Q: How can a nanobody cover nonpolar side chains and also satisfy the charges and exposed backbone around them? That is the problem posed by this site on a carbonic anhydrase from Alphaproteobacteria.

The target sequence is MIEGYNRFRADVWPAERSRYEALARRGQKPDTLVIACSDSRVDPATVFGAVPGELFTVRNVAGLVPRYHPDGNYHGTSAALEYGVRVLKVARIVVLGHAQCGGIRTMIEGAPREARDFVEPWMKIAEPVLTAQPSGPDADDPLTFYETGVVKLTLANLLSFPWIAEAVLAGRLALHGFHFDIHTGALARLEEDRFVPVGPATT

The starting nanobody is QVQLQESGGGLVQPGGSLRLSCAASGFTSDIIIYRWYRQAPGEEREFVAFINVKRDITNYADSVKGRFTISRDNGKNTLYLQMNSLKPEDTAVYFCVAYLRSWDKSWGQGTQVTVSS

Predicted complex (target, then binder):
């Protein structure tokens, strides 16, 4: 860990110092809030080629958003959404799902005995995906169906937040869904209920 | 390792029924999902049904919903597809697939179903 910081300090900081100083003076003004899995193989800044200040990132198990429920309990994902949408006023929310998600396996099998304090109740957010009726190309593979279904569920749950739904209706906020395949490096974007590959000709 | 063997295919008249079986052997406790798919000559693979064996939750393609039932026998490690009200468009080779907790898959060899008068 410290050796990696020493390389950052020597190799990156001199070139990026002005960017960090500007962010310190003015505060952050990201246009994009990203919701992604905590999976160590899928880092949003890496996948999207982002620099400091560009993304406001929320990571959790399976990249889920619970429904709106301001009950006074500790809601880390919901608090980050409120700060990003109402305080920072991001222009878009991106939900980034991925292949081979450990949270999807937990949804399928139930939580292992050692993960019943928090992971088990957390993954109940995704339960509607298990009973959803598959259609179109995503249904060809059950794992792909679940992975993309979780992205769609998360997008639907975002709309349960009144200030997200209002901002979307007004055209001030856009919601997007993506799926990243760690096997191939392929990215697909949600378009009209289907995940469509993005490639060099479109980027 | 998991091996799959389908059986129960054959020739049937329109409106008839067949029951397909898929016998699983080997490390069957690692199986988390079973899937049926079908493929007609010159056609792409078509999803038919899958079952989450840990939760006993089933999913069906629109083309077979209400006519086909996926099920399994826990004691015999056997997957079933009950096919009722069969139509000529159901003619295909039917395959079972097992999805393992390791993210690996095992495929059966297929069984032919022909619906013809």
């Amino acid at each position: 860990m410290i050796e990696g910081y020493n390389r950052f300090r020597a190799d990156v900081w001199p070139a990026e110092r002005s960017r960090y100083e500007a962010l310190a003076r003015r505060g952050q003004k990201p246009d994009t809030l990203v919701i992604a899995c905590s999976d160590s193989r899928v880092d949003p800044a890496t996948v999207f080629g982002a620099v400091p200040g560009e993304l406001f990132t929320v990571r959790n198990v399976a990249g889920l958003v619970p429904r709106y429920h301001p009950d006074g309990n500790y809601h880390g994902t919901s608090a980050a959404l409120e700060y990003g949408v109402r305080v920072l006023k991001v222009a878009r929310i991106v939900v980034l799902g991925h292949a081979q998600c450990g949270g999807i396996r937990t949804m399928i099998e139930g939580a292992p005995r050692e993960a019943r304090d928090f992971v088990e109740p957390w993954m109940k957010i995704a339960e509607p995906v298990l009973t959803a009726q598959p259609s179109g190309p995503d249904a060809d593979d059950p794992l792909t169906f679940y992975e993309t279904g979780v992205v769609k569920l998360t997008l639907a749950n975002l709309l349960s937040f009144p200030w997200i739904a209002e901002a979307v209706l007004a055209g001030r906020l856009a919601l997007h869904g993506f799926h990243f395949d760690i096997h191939t490096g392929a990215l697909a974007r949600l378009e009209e209920d289907r995940f469509v590959p993005v490639g060099p000709a479109t980027t | 390792q998991v091996q799959l063997q389908e059986s129960g295919g054959g020739l049937v008249q329109p409106g008839g029924s067949l029951r397909l079986s898929c016998a699983a052997s080997g490390f069957t406790s690692d199986i988390i999902i079973y899937r049926w798919y079908r493929q007609a000559p010159g056609e792409e693979r078509e999803f038919v049904a899958f079952i989450n064996v840990k939760r006993d939750i089933t999913n069906y393609a629109d083309s077979v919903k209400g006519r086909f039932t996926i099920s399994r026998d826990n004691g015999k490690n056997t997957l079933y597809l009950q096919m009722n009200s069969l139509k000529p468009e159901d003619t295909a080779v039917y395959f079972c697939v097992a999805y393992l907790r390791s993210w690996d898959k095992s495929w059966g060899q297929g069984t032919q179903v022909t619906v013809s008068s």

A: It needs a close nonpolar fit, with polar partners in the right places. The target's helices present Ile108, Leu130, Pro142, Leu143 and Tyr146 beside the charged Arg105 and Glu109, while loops supply Pro134 and Asp140. All structures and outcomes here are computed, and none has been checked by experiment. Numbering runs sequentially along each chain, without an antibody scheme.

Q: The starting nanobody is the working design. What does N59F/W103A, in CDR2 and CDR3, do to it?

A: The pair is predicted to be roughly neutral, and it is not kept. Binder Asn59 hydrogen-bonds to the backbone of target Leu130 and Ala132; phenylalanine cannot, but lies along Thr131 to Pro134. Binder Trp103 covers target Gln100, Cys101, Arg105 and Leu143, whereas alanine only grazes Leu143. Gains and losses may cancel.

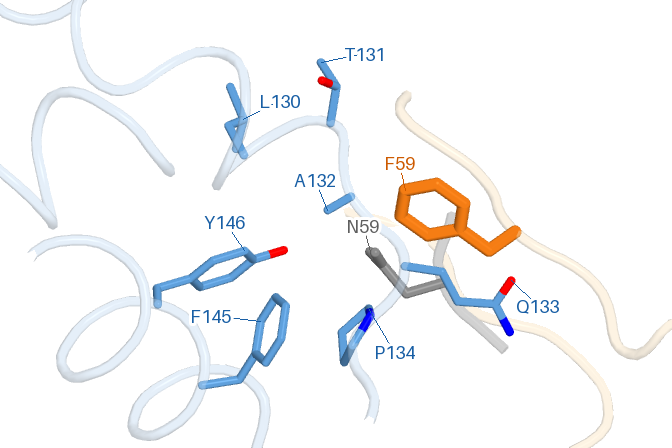
N59F near target Leu130 to Pro134, with the old side chain gray, the new one orange and target residues blue. Here and below, any dashes link polar atoms that lie close in one sampled model; the discussion ignores those that don't recur across predictions.

Q: What about I32A/N52Y, in CDR1 and CDR2?

A: It underperforms badly in silico. Binder Ile32 rests against target Ile108 and Glu109, and binder Asn52 hydrogen-bonds to the Ile108 backbone. The variant has no reliable binding mode. Shrinking one side chain while replacing a compact amide with a large ring could spoil the fit at either place.

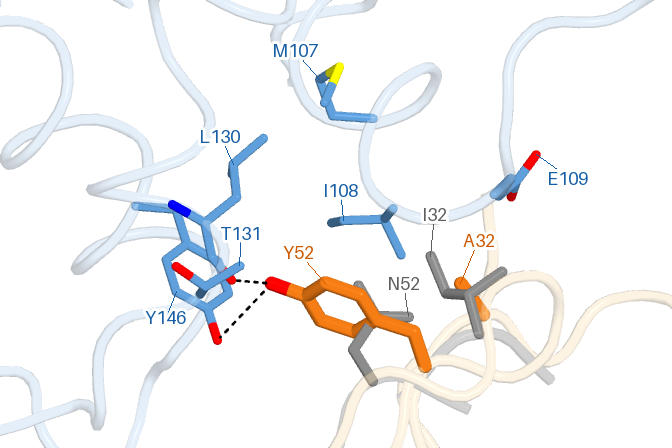
I32A/N52Y beside target Met107, Ile108 and Glu109.

Q: And I33L/S102D, in CDR1 and CDR3?

A: The predicted effect is strongly negative. Binder Ile33 fits against target Ile108, Pro142 and Tyr146, while binder Ser102 has no stable partner. The variant cannot be placed with confidence, so it is unclear whether leucine's different branching or the added charge is responsible.

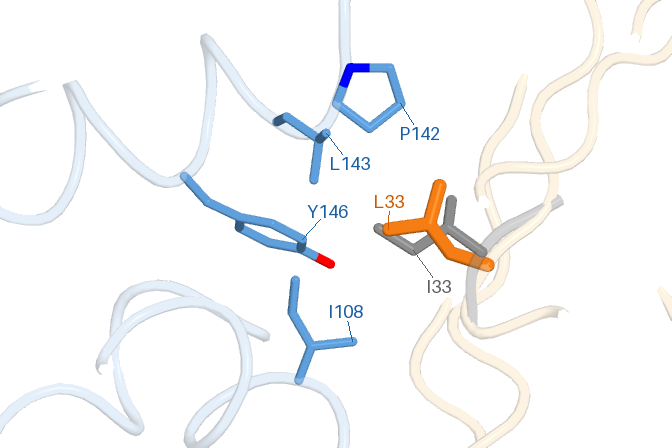
I33L near target Ile108, Pro142 and Tyr146, with the variant laid onto the earlier pose.

Q: How does I57V/W103Y, in CDR2 and CDR3, fare?

A: It outperforms in silico and becomes the working design. The pose shifts, and binder Val57 touches target Thr131 as well as Leu130. Binder Tyr103 gives up tryptophan's contacts with target Cys101 and Arg105 but keeps Leu143, and hydrogen-bonds to Glu147 and the Gln100 backbone. Binder Arg35 moves its backbone bond from target Asp140 to Ala139. The new polar bonds may help, though neither edit is tested alone.

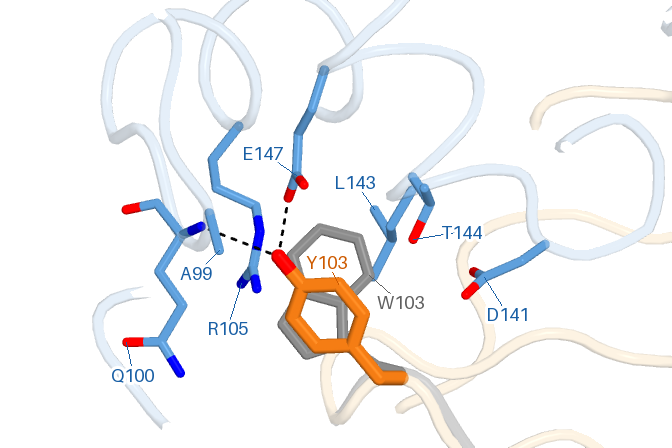
W103Y among target Gln100, Leu143 and Glu147, with the old binder laid onto the new pose.

Q: What happens with I33L/L100M, in CDR1 and CDR3?

A: This step is predicted to be deleterious, and it is dropped. Binder Leu33 meets target Pro142 and Tyr146 just as isoleucine does, and binder Met100, like leucine, only brushes target Leu143. The contacts do not explain the decline.

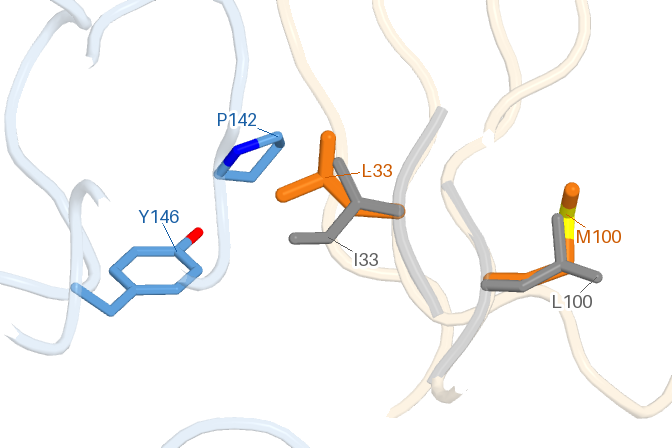
I33L/L100M, shown with target Pro142 and Tyr146.

Q: And L100P/Y103W, both in CDR3?

A: The pair is predicted to be advantageous and is carried forward. Binder Pro100 loses leucine's faint contact. The restored Trp103 gives up tyrosine's hydrogen bonds and lies against target Ile108, Pro142 and Leu143, a more nonpolar set of neighbors than it has at the start. Binder Ile32 loses target Ile108 and Leu143, and binder Ile33 loses Pro142. Proline restricts the backbone and may shape the loop so that tryptophan can take over this patch.

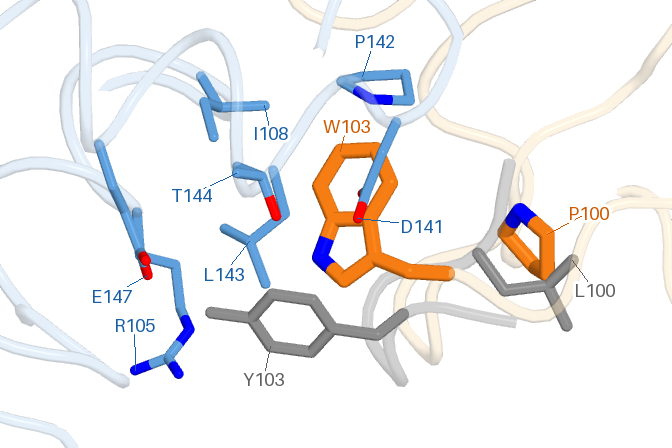
L100P/Y103W near target Ile108, Pro142, Leu143 and Glu147.

Q: What does I33Y/Y99I, in CDR1 and CDR3, do?

A: It is predicted to be severely damaging. Binder Ile33 now touches only target Tyr146, while binder Tyr99 covers target Pro142 and hydrogen-bonds to the Asp140 backbone. No dependable pose emerges for the variant. Crowding at position 33 or losing the ring at 99 could each account for that.

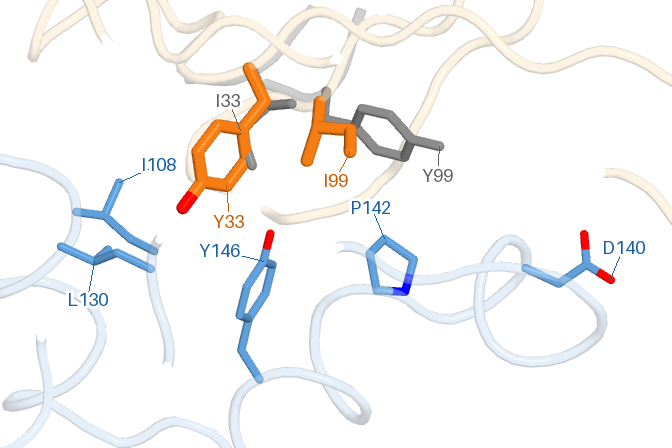
I33Y/Y99I around target Asp140, Pro142 and Tyr146.

Q: How about Y99W/S102N, both in CDR3?

A: The predicted effect is positive, so this becomes the working design. Binder Trp99 keeps the contact with target Pro142 but loses tyrosine's bond to the Asp140 backbone. Binder Asn102, like serine, has no lasting partner. A broader ring against proline may help, but the contacts show no clear gain and the credit belongs to the pair.

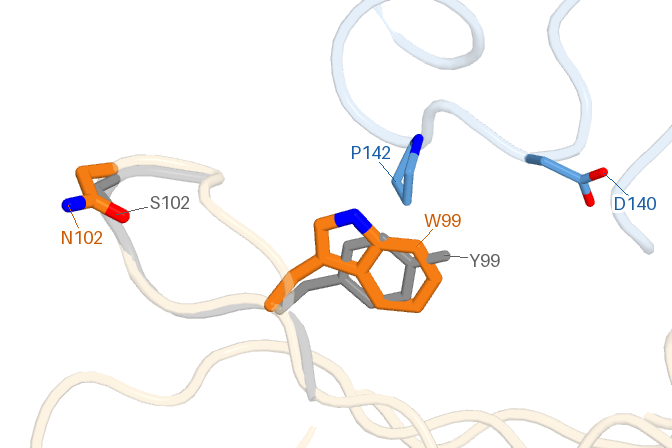
Y99W/S102N, shown with target Asp140 and Pro142.

Q: What comes of I32K/R55Q, in CDR1 and CDR2?

A: It underperforms heavily in silico. Binder Arg55 hydrogen-bonds to the backbone of target Met107 and stretches across Ile108, Glu109 and Leu130; glutamine is shorter and uncharged. Lysine in place of binder Ile32 might seem to suit the neighboring target Glu109, but the model finds no convincing pose to support a salt bridge.

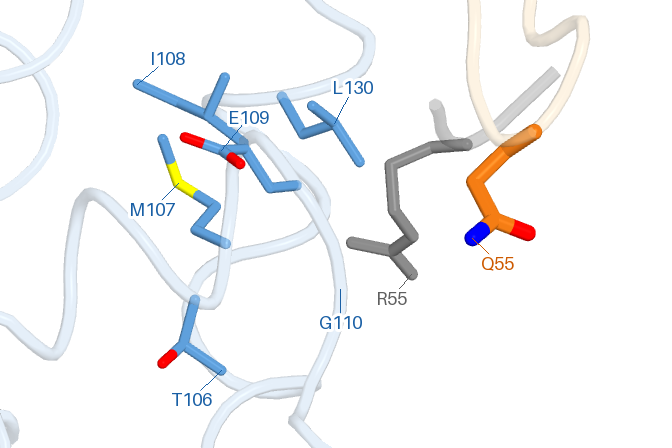
R55Q near target Met107, Ile108, Glu109 and Leu130, with the variant laid onto the earlier pose.

Q: And R35E/K54H, in CDR1 and CDR2?

A: A large negative effect is predicted. Binder Arg35 touches target Pro134 and bonds to the Ala139 backbone, and binder Lys54 lies against target Glu109. The variant's placement is uncertain. Both edits remove positive charge near acidic target residues, and the new glutamate may be repelled by Asp140.

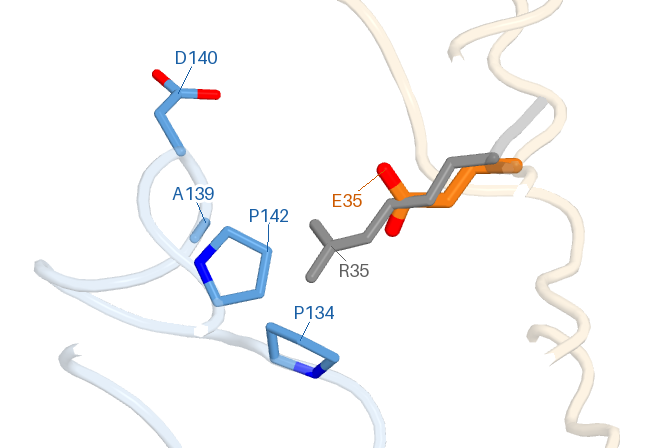
R35E near target Pro134, Ala139 and Asp140.

Q: What about I33W/R55H, also in CDR1 and CDR2?

A: This is predicted to be highly deleterious, and no trustworthy complex forms in the model. Tryptophan may be too bulky for binder Ile33's place against target Tyr146. Histidine probably lacks the reach that lets binder Arg55 bond to target Met107 while touching Leu130.

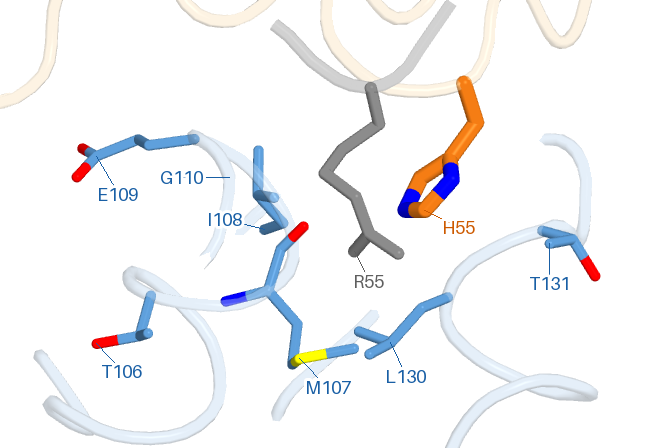
R55H beside target Met107, Ile108, Glu109 and Leu130.

Q: How does R35Q/R101H, in CDR1 and CDR3, turn out?

A: It underperforms by a wide margin in silico, with its pose unresolved. Binder Arg101 forms a salt bridge with target Glu109, despite the like charge of target Arg105 nearby. A short, mostly neutral histidine is unlikely to maintain that bridge, and glutamine may not span binder Arg35's contacts with target Pro134 and Ala139.

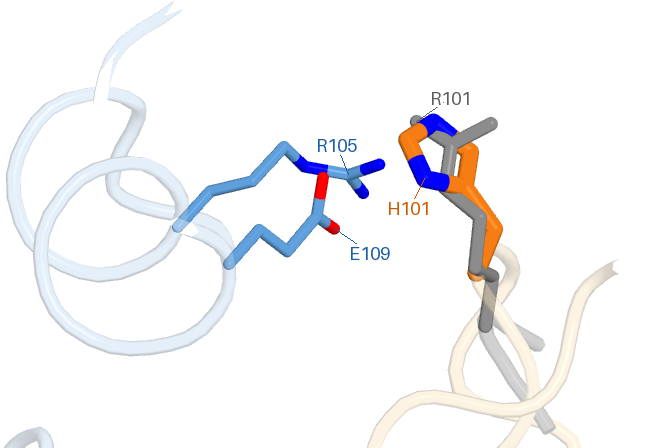
R101H near target Arg105 and Glu109.

Q: And W99F/R101F, both in CDR3?

A: The pair is predicted to be very damaging, leaving no credible pose. Phenylalanine offers target Pro142 a smaller ring than binder Trp99 does. Replacing binder Arg101 would relieve any repulsion from target Arg105, but it also rules out the salt bridge to Glu109, which may matter more.

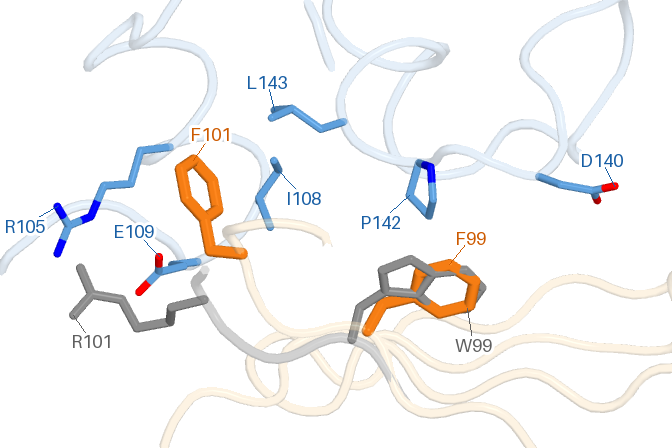
W99F/R101F near target Arg105, Glu109 and Pro142, with the variant laid onto the earlier pose.

Q: What does F50I/R55N, both in CDR2, do?

A: Its predicted effect is sharply negative. Binder Phe50 lies against target Thr131 and Pro134, and isoleucine lacks its flat face. Asparagine can donate a hydrogen bond, but may be too short to replace binder Arg55's bond to the target Met107 backbone. Without a reliable pose, both explanations are inferences.

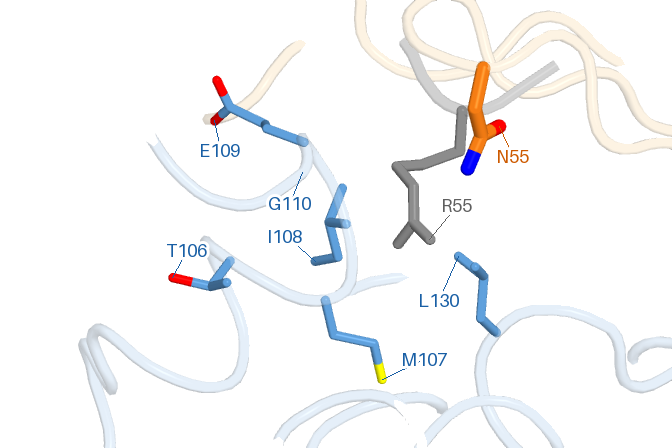
R55N near target Met107, Ile108 and Leu130, with the variant laid onto the earlier pose.

Q: What about F50L/K105N, in CDR2 and CDR3?

A: It is predicted to be strongly deleterious, and the variant has no well-defined placement. Binder Lys105 makes only glancing contact with target Asp140, so suspicion falls on the loss of binder Phe50's ring against target Thr131 and Pro134. Removing a positive charge near the aspartate could also contribute.

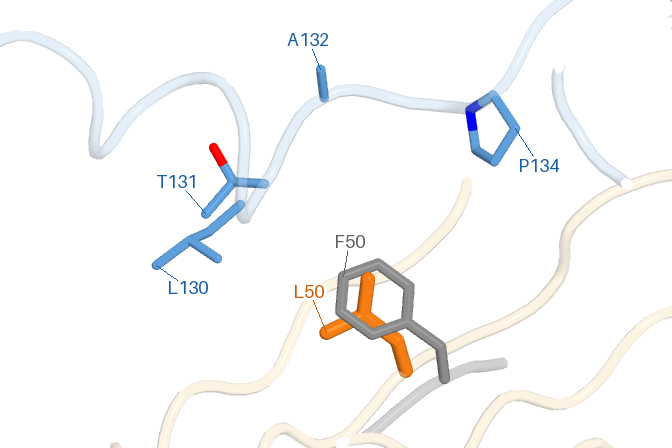
F50L beside target Thr131 and Pro134.

Q: And R35S/F50R, in CDR1 and CDR2?

A: This step underperforms greatly in silico. Binder Ser35 has no stable contact, while the new Arg50 takes over the bond to the target Ala139 backbone and touches Pro142. Neither position now covers target Pro134, and Phe50's contact with Thr131 is gone. Preserving the hydrogen bond apparently cannot make up for the lost packing.

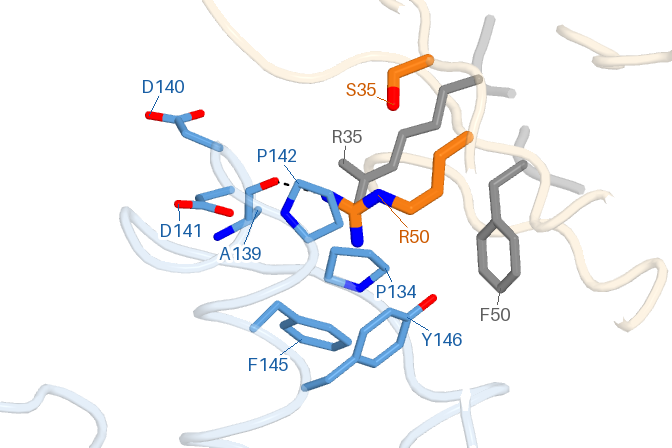
R35S/F50R around target Pro134, Ala139 and Pro142.

Q: How does R55D/R101K, in CDR2 and CDR3, fare?

A: It is predicted to be severely damaging, with no pose that can be trusted. Aspartate cannot donate binder Arg55's hydrogen bond to target Met107, and it brings negative charge near Glu109. Lysine keeps the charge of binder Arg101 and might be acceptable alone, but this pair cannot show that.

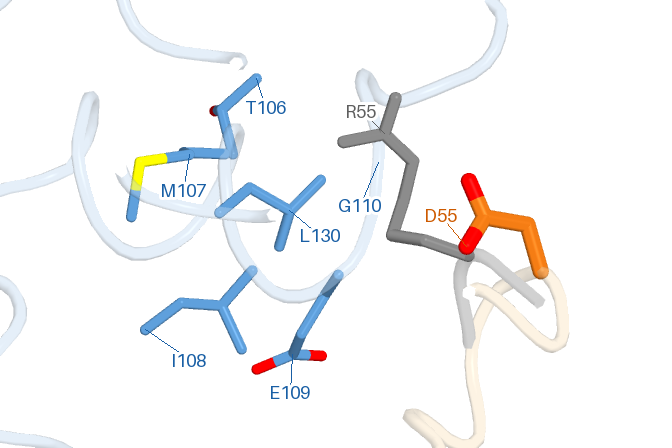
R55D near target Met107, Glu109 and Leu130, with the variant laid onto the earlier pose.

Q: What happens with R35F/W103D, in CDR1 and CDR3?

A: The predicted effect is large and negative, and the binding mode is left uncertain. Phenylalanine cannot supply binder Arg35's bond to the target Ala139 backbone. Aspartate puts a small charged group where binder Trp103 covers target Ile108, Pro142 and Leu143, a likely mismatch for that nonpolar patch.

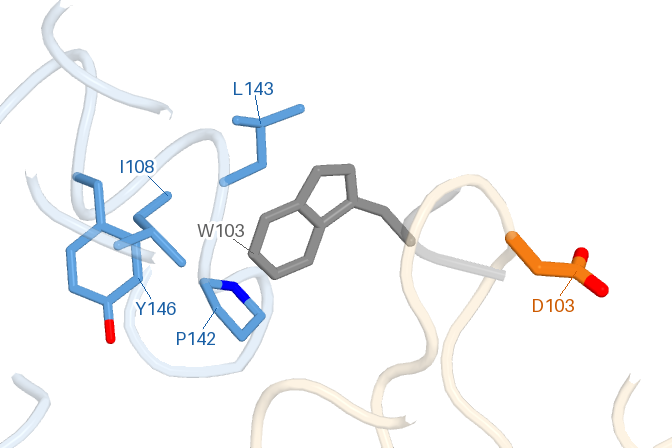
W103D near target Ile108, Pro142 and Leu143, with the variant laid onto the earlier pose.

Q: Which design is best overall?

A: The working design reached with Y99W/S102N, which far outperforms the start in silico and has a confidently predicted interface. It carries I57V/Y99W/L100P/S102N, with position 103 back to tryptophan.

Its sequence is QVQLQESGGGLVQPGGSLRLSCAASGFTSDIIIYRWYRQAPGEEREFVAFINVKRDVTNYADSVKGRFTISRDNGKNTLYLQMNSLKPEDTAVYFCVAWPRNWDKSWGQGTQVTVSS

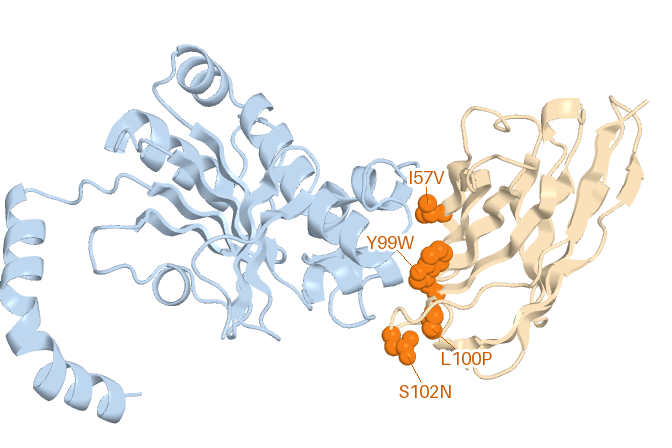
The final complex, with the target pale blue, the binder pale orange and the side chains that differ from the start as orange spheres.

Q: What does this target want from a binder?

A: The predictions favor nonpolar cover for target Ile108, Pro142 and Leu143, supplied by binder Trp99 and Trp103 in a loop containing Pro100. Position 103 has some latitude, since tyrosine and even alanine are tolerated in earlier combinations. The predictions also favor the binder's aromatic Phe50 against target Thr131 and Pro134, compact Val57 against Leu130, and isoleucines at 32 and 33.

Around that packing, they favor long, positive donors: binder Arg35 and Arg55 for the backbone of target Ala139 and Met107, and binder Arg101 for Glu109. Smaller polar contacts complete the interface, including binder Asn52 with the target Ile108 backbone and framework Tyr37 with target Asp140.

The predictions disfavor replacing those arginines, removing the ring at binder position 50, enlarging position 33, and placing acids near the target's carboxylates or its nonpolar patch. Because every step pairs two edits, these preferences rest on recurring patterns and chemical inference, and no single edit's effect is isolated.